# Substitutions in an antibody Fv designed against IF-1

The starting design is an antibody Fv modelled against translation initiation factor IF-1 from Gammaproteobacteria.

Target: MAKDDVIEFEGSVSETLPNTMFRVKLENGHEIIAHISGRMRKNYIRILTGDRVKVEMTPYDLTKGRITYRMK

Starting design: VH: EVQLVESGGGLVRPGRSLRLSCTVSGFTSNNKDVSWVRQAPGKGLEWISFIGIWSDEETKEYAASVKGRFTISRDDSKNIAYLQMNSLKTEDTAVYYCTRLSFTVTRNTFKNGMDVWGQGTTVTVSS VL: DIQMTQSPSSLSASVGDRVTITCRTSQDIFKFVAWYQQKPGKAPKLLIFDASTLQTGVPSRFSGSGSGTVFTLTISSLQPEDFAAYYCQQVFSLSKTFGQGTRLEIK

Structure prediction before any mutation:
Amino acid sequence: MAKDDVIEFEGSVSETLPNTMFRVKLENGHEIIAHISGRMRKNYIRILTGDRVKVEMTPYDLTKGRITYRMK
Amino acid sequence: EVQLVESGGGLVRPGRSLRLSCTVSGFTSNNKDVSWVRQAPGKGLEWISFIGIWSDEETKEYAASVKGRFTISRDDSKNIAYLQMNSLKTEDTAVYYCTRLSFTVTRNTFKNGMDVWGQGTTVTVSS
Amino acid sequence: DIQMTQSPSSLSASVGDRVTITCRTSQDIFKFVAWYQQKPGKAPKLLIFDASTLQTGVPSRFSGSGSGTVFTLTISSLQPEDFAAYYCQQVFSLSKTFGQGTRLEIK
């Protein structure tokens, strides 16, 4: 299987949501619901409103993203 | 250039099965996703199924009208997607198109649209 | 699923007219709408994606606008080749649902 390219955006967290989910406004103006990556969860990385993050997405479902990095 | 060709349509009786194929050819990227869209005679377009692979994970989805009866699959070695249609009903009579969701991600744009379509294969479910 | 409702369902117009077709969604889909043209016996043709961006090769008389839950396709001066069916589609969620279509007929 060929390795798929990762679609990655920068964004800011606009709202914390239940179940370790977050509303994130991406740099292109698109707003999504994102969850934190398993790596970040294992390392107890806390995400707060106003934090800048990197988000991975698939092109197939733009309703969801995965936060992979906290920049602040 | 990318081309999609559907095959496998025909006349079948209600309750029977039929398998459609969508062959992808031409110059293409690593994106191998396929959607099936059907159109009953004189009616509008209906999205019915999707299959794609991202980060080695297969994603499938179905419209409620076909869920449980239709199964989408793919053969990566042949660049073919299949739609297995079981328990066919007269309301499944339609032209079936395969199509590709194309996207381009730039710094300022997140482009999504079905820009390549096959010419369709006709399925008639009749007594 | 995200429901897409087009209005009008059919429309009669003359060459040179300006027409507008509206698509309403059951939830906020931001700008992730595509518009298609379909002529009888042919596969659909992508006209517009991202609500307002023209696909390559589409005449500039076609335009799209809107965000959130209401989107429009406008043809600024109808040409004879524009009499066709038109569909909106959400490409936001995994289920890529279409509107029911608008048939544009010559008056």
């Amino acid at each position: 299987m060929a390795k798929d390219d990762v679609i990655e955006f920068e964004g800011s967290v606009s709202e914390t949501l239940p179940n370790t989910m977050f509303r994130v406004k991406l740099e292109n103006g698109h707003e999504i619901i994102a969850h934190i990556s398993g790596r970040m969860r294992k390392n107890y990385i806390r995400i707060l409103t106003g934090d800048r993050v990197k988000v991975e997405m698939t092109p197939y479902d733009l309703t969801k993203g995965r936060i992979t990095y906290r920049m602040k | 250039e990318v081309q999609l060709v559907e095959s496998g349509g025909g006349l079948v009786r209600p309750g029977r099965s039929l398998r459609l194929s969508c062959t992808v050819s031409g110059f293409t990227s690593n994106n191998k996703d396929v959607s099936w869209v059907r159109q009953a005679p004189g009616k509008g377009l209906e999205w019915i199924s999707f299959i794609g692979i991202w980060s080695d994970e297969e994603t499938k989805e179905y419209a409620a009208s076909v869920k449980g009866r239709f199964t989408i699959s793919r053969d990566d070695s042949k660049n073919i997607a299949y739609l297995q249609m079981n328990s066919l009903k007269t309301e499944d009579t339609a032209v079936y198109y395969c199509t590709r969701l194309s996207f381009t991600v730039t710094r300022n744009t997140f482009k999504n649209g079905m820009d390549v379509w096959g010419q369709g294969t006709t399925v008639t479910v009749s007594s | 699923d995200i429901q897409m409702t087009q209005s009008p369902s059919s429309l009669s117009a003359s060459v040179g007219d300006r027409v507008t077709i509206t698509c309403r969604t059951s939830q906020d889909i931001f700008k992730f709408v595509a518009w298609y043209q379909q002529k009888p016996g042919k596969a659909p043709k992508l006209l517009i994606f991202d609500a307002s961006t023209l696909q390559t090769g589409v005449p500039s008389r076609f335009s799209g606008s809107g965000s959130g839950t209401v989107f429009t396709l406008t043809i600024s001066s109808l040409q004879p080749e524009d009499f066709a069916a038109y569909y909106c589609q959400q490409v936001f969620s995994l289920s890529k649902t279409f509107g029911q279509g608008t048939r544009l007929e010559i008056k």

Binder residues carry the prefix H: (heavy chain) or L: (light chain), and target residues carry none. Numbering is sequential along each chain. All structures and effects described here come from computation, not experiment.

The Fv sits on the target loop running from T58 to T63. H:D33, H:F50, H:W54 and L:L94 surround Y60, while H:I53 and L:K96 hydrogen-bond to that residue. CDR-H3 covers I7, P59 and L62, and the light chain also reaches H30 and T63. This design is the first lead.

## Trial 1: L to A at position H:101

H:L101, in CDR-H3, has no stable contact with the target. On this prediction, alanine would leave binding about the same, so it is not kept. Alanine makes no stable contact either. Elsewhere, H:R107 gains a salt bridge with E27 and H:I53 loses its backbone hydrogen bond to Y60, changes that may offset each other.

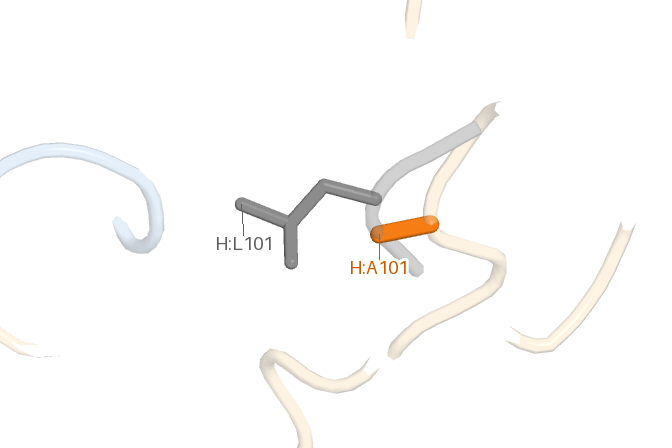
L to A at H:101, with no target residue near enough to draw; close-ups show old side chains in gray, new ones in orange and target residues in blue. Only one of the repeated predictions is pictured each time, with dashes for its possible hydrogen bonds; a bond that most other predictions lack is treated as absent in the text.

## Trial 2: G to D at position H:52

H:G52, in CDR-H2, grazes Y60. The predicted consequence of aspartate is a loss of binding, and glycine stays. The variant cannot be placed reliably on the target, so its contacts are unknown. A charged side chain may fit poorly so close to the aromatic ring.

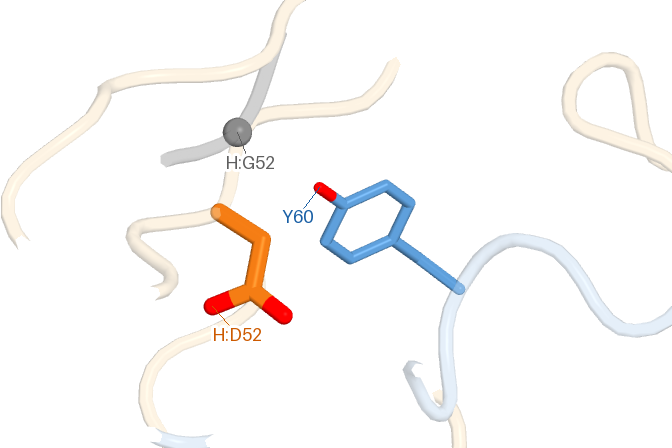
G to D at H:52, with target Y60.

## Trial 3: F to S at position H:103

H:F103, in CDR-H3, rests on P59. With serine installed, the binder is expected to be roughly equivalent, and the lead stands. Serine makes no lasting contact, while H:F110 picks up M57. The ring at H:103 appears dispensable.

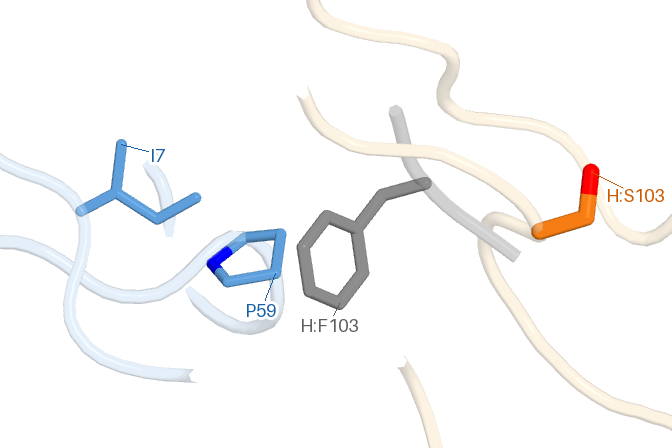
F to S at H:103, with target I7 and P59.

## Trial 4: D to M at position H:56

H:D56, in CDR-H2, has no consistent target partner. Once methionine is introduced, modelled binding is essentially unchanged, and the substitution is dropped. Methionine finds no partner either, which probably explains the indifference. Elsewhere, L:K31 meets H30 and H:F110 leaves I7.

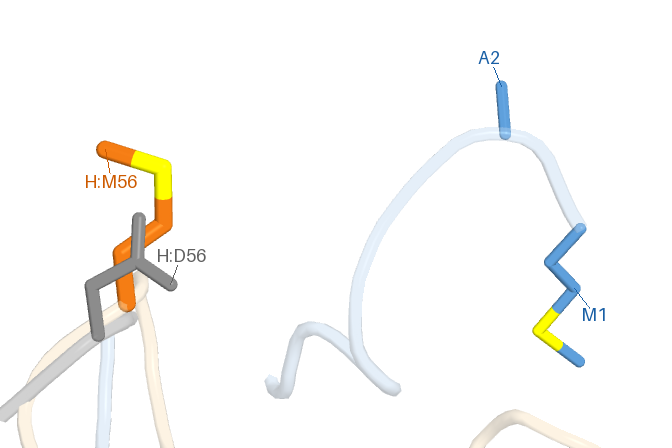
D to M at H:56, with target M1 and A2.

## Trial 5: F to Y at position L:32

L:F32, in CDR-L1, lies against L62. For tyrosine, the computed verdict is favorable, and this variant becomes the current lead. The ring retains L62, and the residue now both packs against H30 and hydrogen-bonds to it. Tyrosine seems well suited to a spot where a nonpolar leucine adjoins a polar histidine.

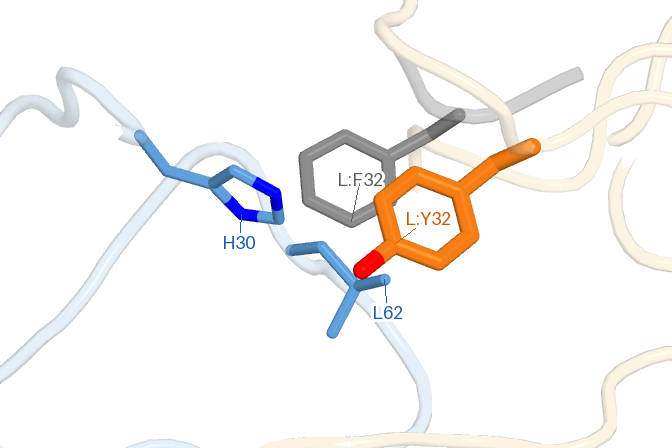
F to Y at L:32, with target H30 and L62.

## Trial 6: F to Y at position L:30

L:F30, also in CDR-L1, leans on H30. Set against the current lead, the tyrosine variant is predicted to bind more strongly, and it is carried forward. It preserves the H30 contact and adds a hydrogen bond to the backbone of E31. The likely benefit is a polar anchor gained without giving up packing.

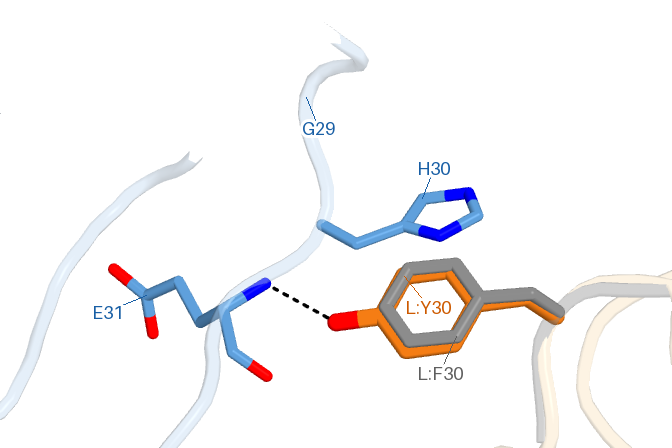
F to Y at L:30, with target G29, H30 and E31.

## Trial 7: G to Y at position H:52

H:G52 is still only lightly in touch with Y60. Tyrosine here would weaken predicted binding, so the lead is retained. The new ring packs against Y60, and H:F103 reaches D5. However, the H:I53–Y60 and L:Y32–H30 hydrogen bonds disappear, as does a contact between H:W54 and I7. The added bulk probably shifts the fit.

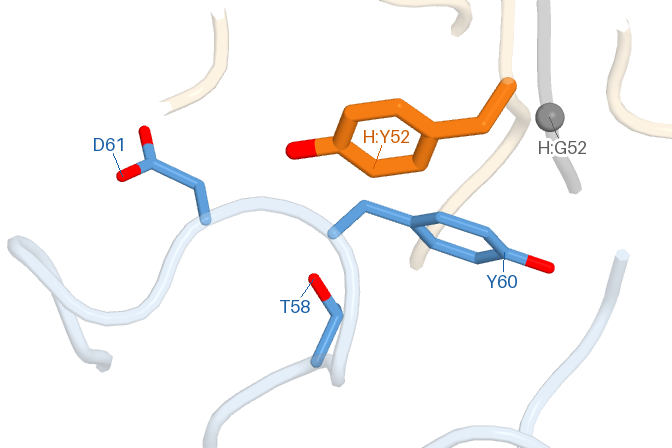
G to Y at H:52, with target T58, Y60 and D61.

## Trial 8: K to I at position H:32

H:K32, in CDR-H1, just brushes Y60. Isoleucine makes little difference to modelled complex formation and is not adopted. It has no stable target contact, although H:S55 gains a backbone-to-backbone hydrogen bond with K3. Position H:32 seems peripheral.

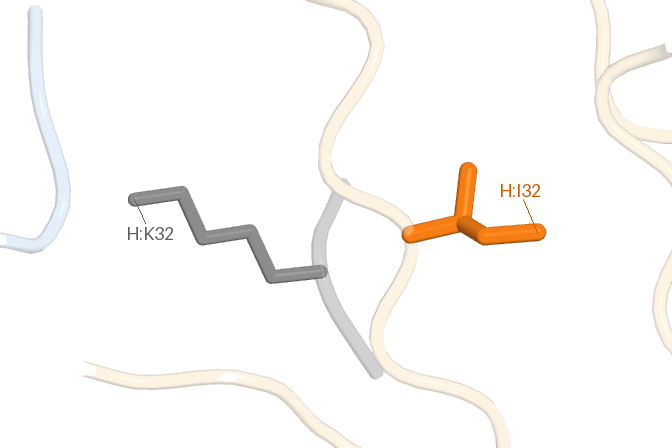
K to I at H:32, with no target residue near enough to draw.

## Trial 9: L to I at position H:101

In the current lead, H:L101 skims P59 and Y60. With isoleucine installed, the binder is expected to be inferior, and leucine remains. Isoleucine grazes only P59. H:W54 gains packing with M57 and L:K96 with Y60, but both CDR-L1 tyrosines lose their hydrogen bonds. Since alanine was tolerated in the starting design, branching near the backbone may be the difficulty, though the local contacts do not explain these distant losses.

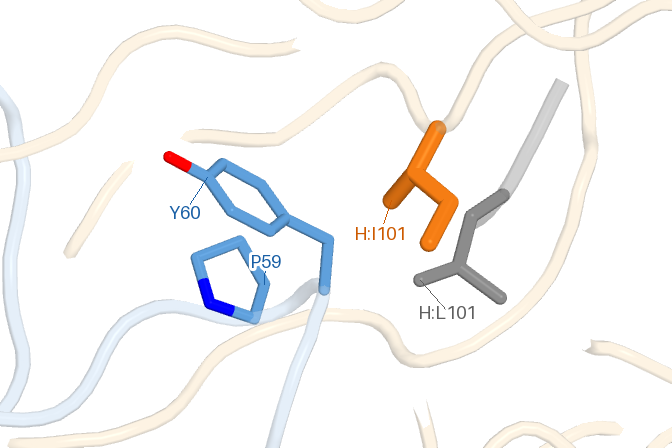
L to I at H:101, with target P59 and Y60.

## Trial 10: S to R at position H:55

H:S55, in CDR-H2, began with a backbone hydrogen bond to D4 but now only brushes D5. Once arginine is introduced, the modelled binder becomes tighter and takes over as the current lead. Arginine lies along D4 and V6 and forms a salt bridge with E56. Its length and positive charge plausibly complement this acidic patch.

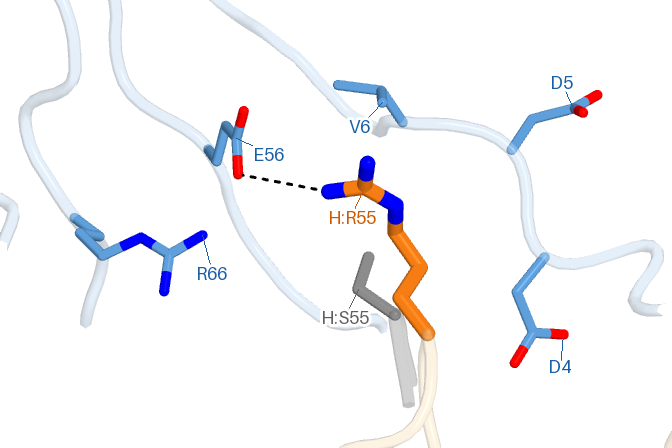
S to R at H:55, with target D4, D5, V6, E56 and R66.

## Trial 11: G to Y at position H:52, with H:R55 present

H:G52 continues to graze Y60. The computed verdict on tyrosine is unfavorable, and glycine is kept. The new ring, H:L101 and H:F103 all pack against Y60, but H:I53 again loses its hydrogen bond, and H:W54 leaves I7 and P59. Together with the aspartate result, this suggests that the position has little room for a side chain.

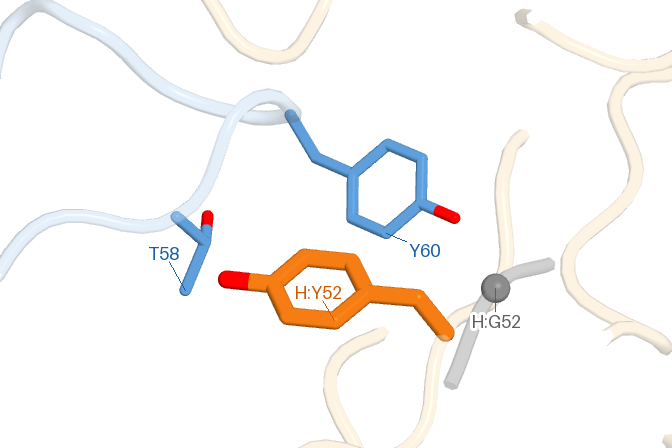
G to Y at H:52, with target T58 and Y60.

## Trial 12: F to V at position H:110

H:F110, in CDR-H3, now spans I7, F9, P59 and L62. The valine variant is predicted to be weaker than the current lead and is set aside. Valine keeps three of these partners but misses F9, and H:R55 leaves D4. H:N108 gains packing with F9 and a hydrogen bond to E27, while H:W54 meets D5. These gains apparently cannot replace a large ring on this hydrophobic surface.

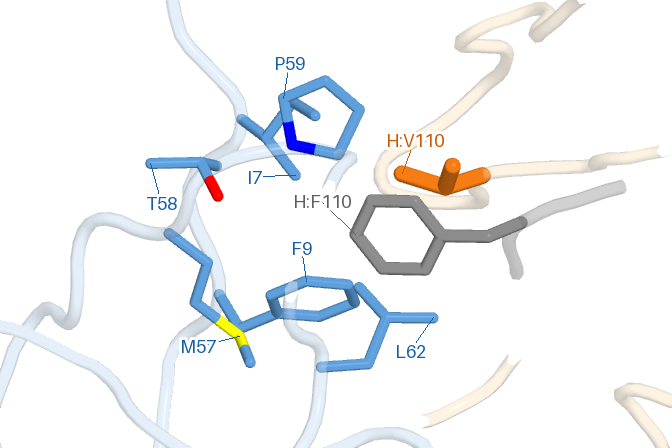
F to V at H:110, with target I7, F9, M57, T58, P59 and L62.

## Trial 13: F to Y at position H:103

H:F103 still rests on P59. On this prediction, tyrosine would make binding weaker, so it is not retained. It hydrogen-bonds to K3 and packs against P59 and Y60, but H:N112 loses a hydrogen bond to the P59 backbone. Serine was tolerated earlier, so the cost may come from repositioning a bulky ring rather than from polarity itself.

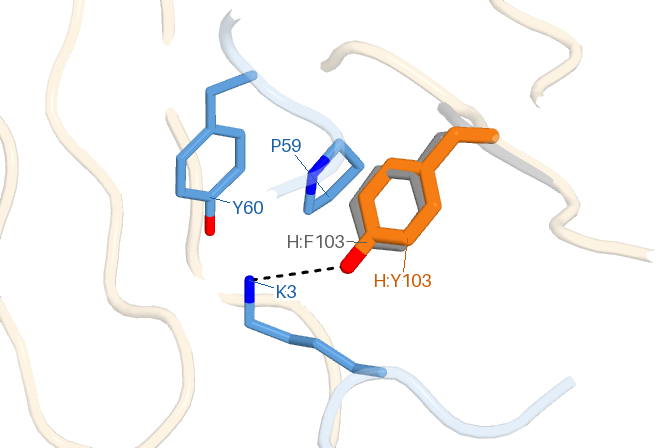
F to Y at H:103, with target K3, P59 and Y60.

## Trial 14: L to S at position L:94

L:L94, in CDR-L3, contacts Y60 and D61. Serine brings a predicted loss of binding, and leucine stays. Only the D61 contact survives, and the H:N112–P59 hydrogen bond also disappears. Serine is probably too small and polar to cover this side of Y60.

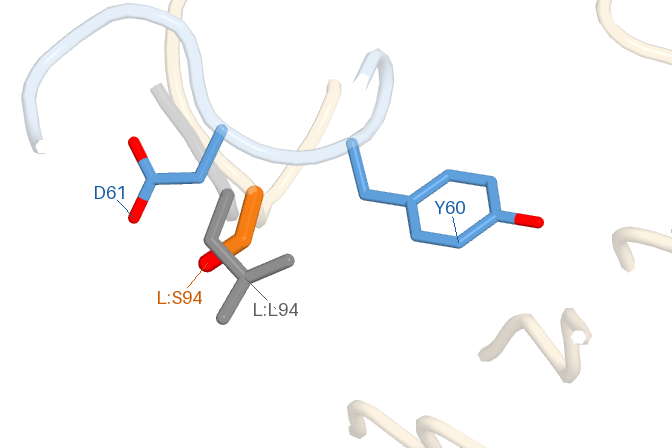
L to S at L:94, with target Y60 and D61.

## Trial 15: D to S at position H:33

H:D33, in CDR-H1, now hydrogen-bonds to Y60 as well as packing against it. With serine installed, the modelled binder is inferior and is passed over. Serine keeps the packing but loses the hydrogen bond. H:F103 gains Y60, while H:R55 leaves D4 and V6. The longer carboxylate side chain is likely the better partner for the tyrosine hydroxyl.

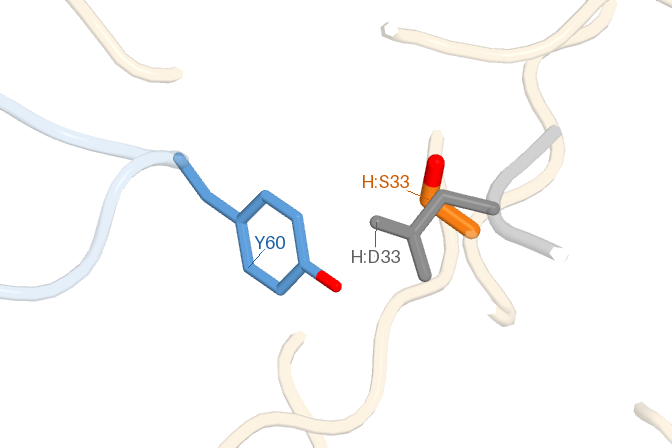
D to S at H:33, with target Y60.

## Trial 16: F to Y at position L:92

L:F92, in CDR-L3, lies against L62 and T63 and shares a backbone-to-backbone hydrogen bond with L62. Once tyrosine is introduced, predicted binding is about the same, and the lead is unchanged. The same contacts persist, and the added hydroxyl appears to find no partner.

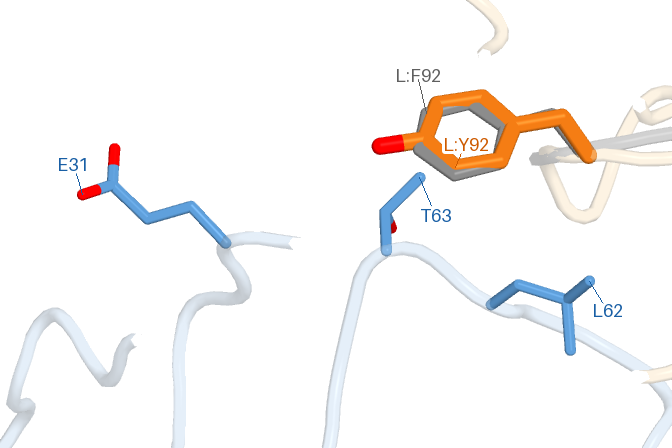
F to Y at L:92, with target E31, L62 and T63.

## What the target wants from a binder

The best design is the lead from trial 10, carrying F to Y at positions L:30 and L:32 and S to R at position H:55. It is predicted to bind far better than the start, with a confidently modelled interface.

Final design: VH: EVQLVESGGGLVRPGRSLRLSCTVSGFTSNNKDVSWVRQAPGKGLEWISFIGIWRDEETKEYAASVKGRFTISRDDSKNIAYLQMNSLKTEDTAVYYCTRLSFTVTRNTFKNGMDVWGQGTTVTVSS VL: DIQMTQSPSSLSASVGDRVTITCRTSQDIYKYVAWYQQKPGKAPKLLIFDASTLQTGVPSRFSGSGSGTVFTLTISSLQPEDFAAYYCQQVFSLSKTFGQGTRLEIK

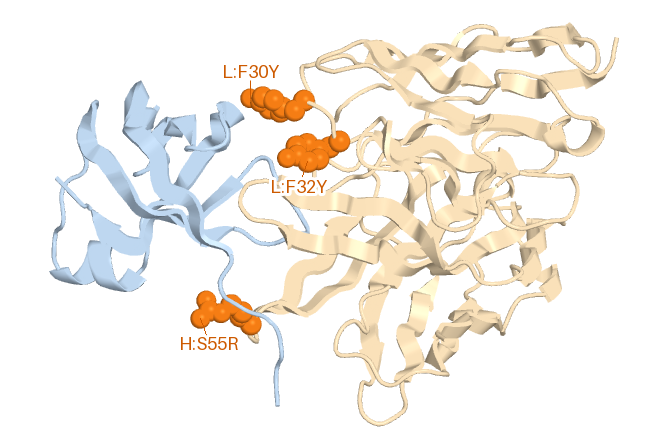
The whole final complex, with the target in pale blue, the binder in pale orange and the side chains that differ from the start as orange spheres.

The predictions favor enclosing Y60, with aspartate at H:33 for hydrogen bonding, leucine at L:94 for nonpolar cover, and glycine at H:52 to leave room. H:F50, H:I53, H:W54, H:T59 and L:K96 complete this enclosure, although they were not varied. The hydrophobic surface of I7, F9, P59 and L62 favors a large ring at H:110, while either phenylalanine or tyrosine serves at L:92.

At the edges, the predictions favor tyrosines at L:30 and L:32, where their hydroxyls can reach the E31 backbone and H30. They also favor a long, positive side chain at H:55 facing E56, near the modelled salt bridge between H:E57 and R66.

They disfavor aspartate or tyrosine at H:52, isoleucine at H:101, tyrosine at H:103, and smaller residues at H:33, H:110 and L:94. Added contacts appear most useful when the existing hydrogen bonds and packing survive.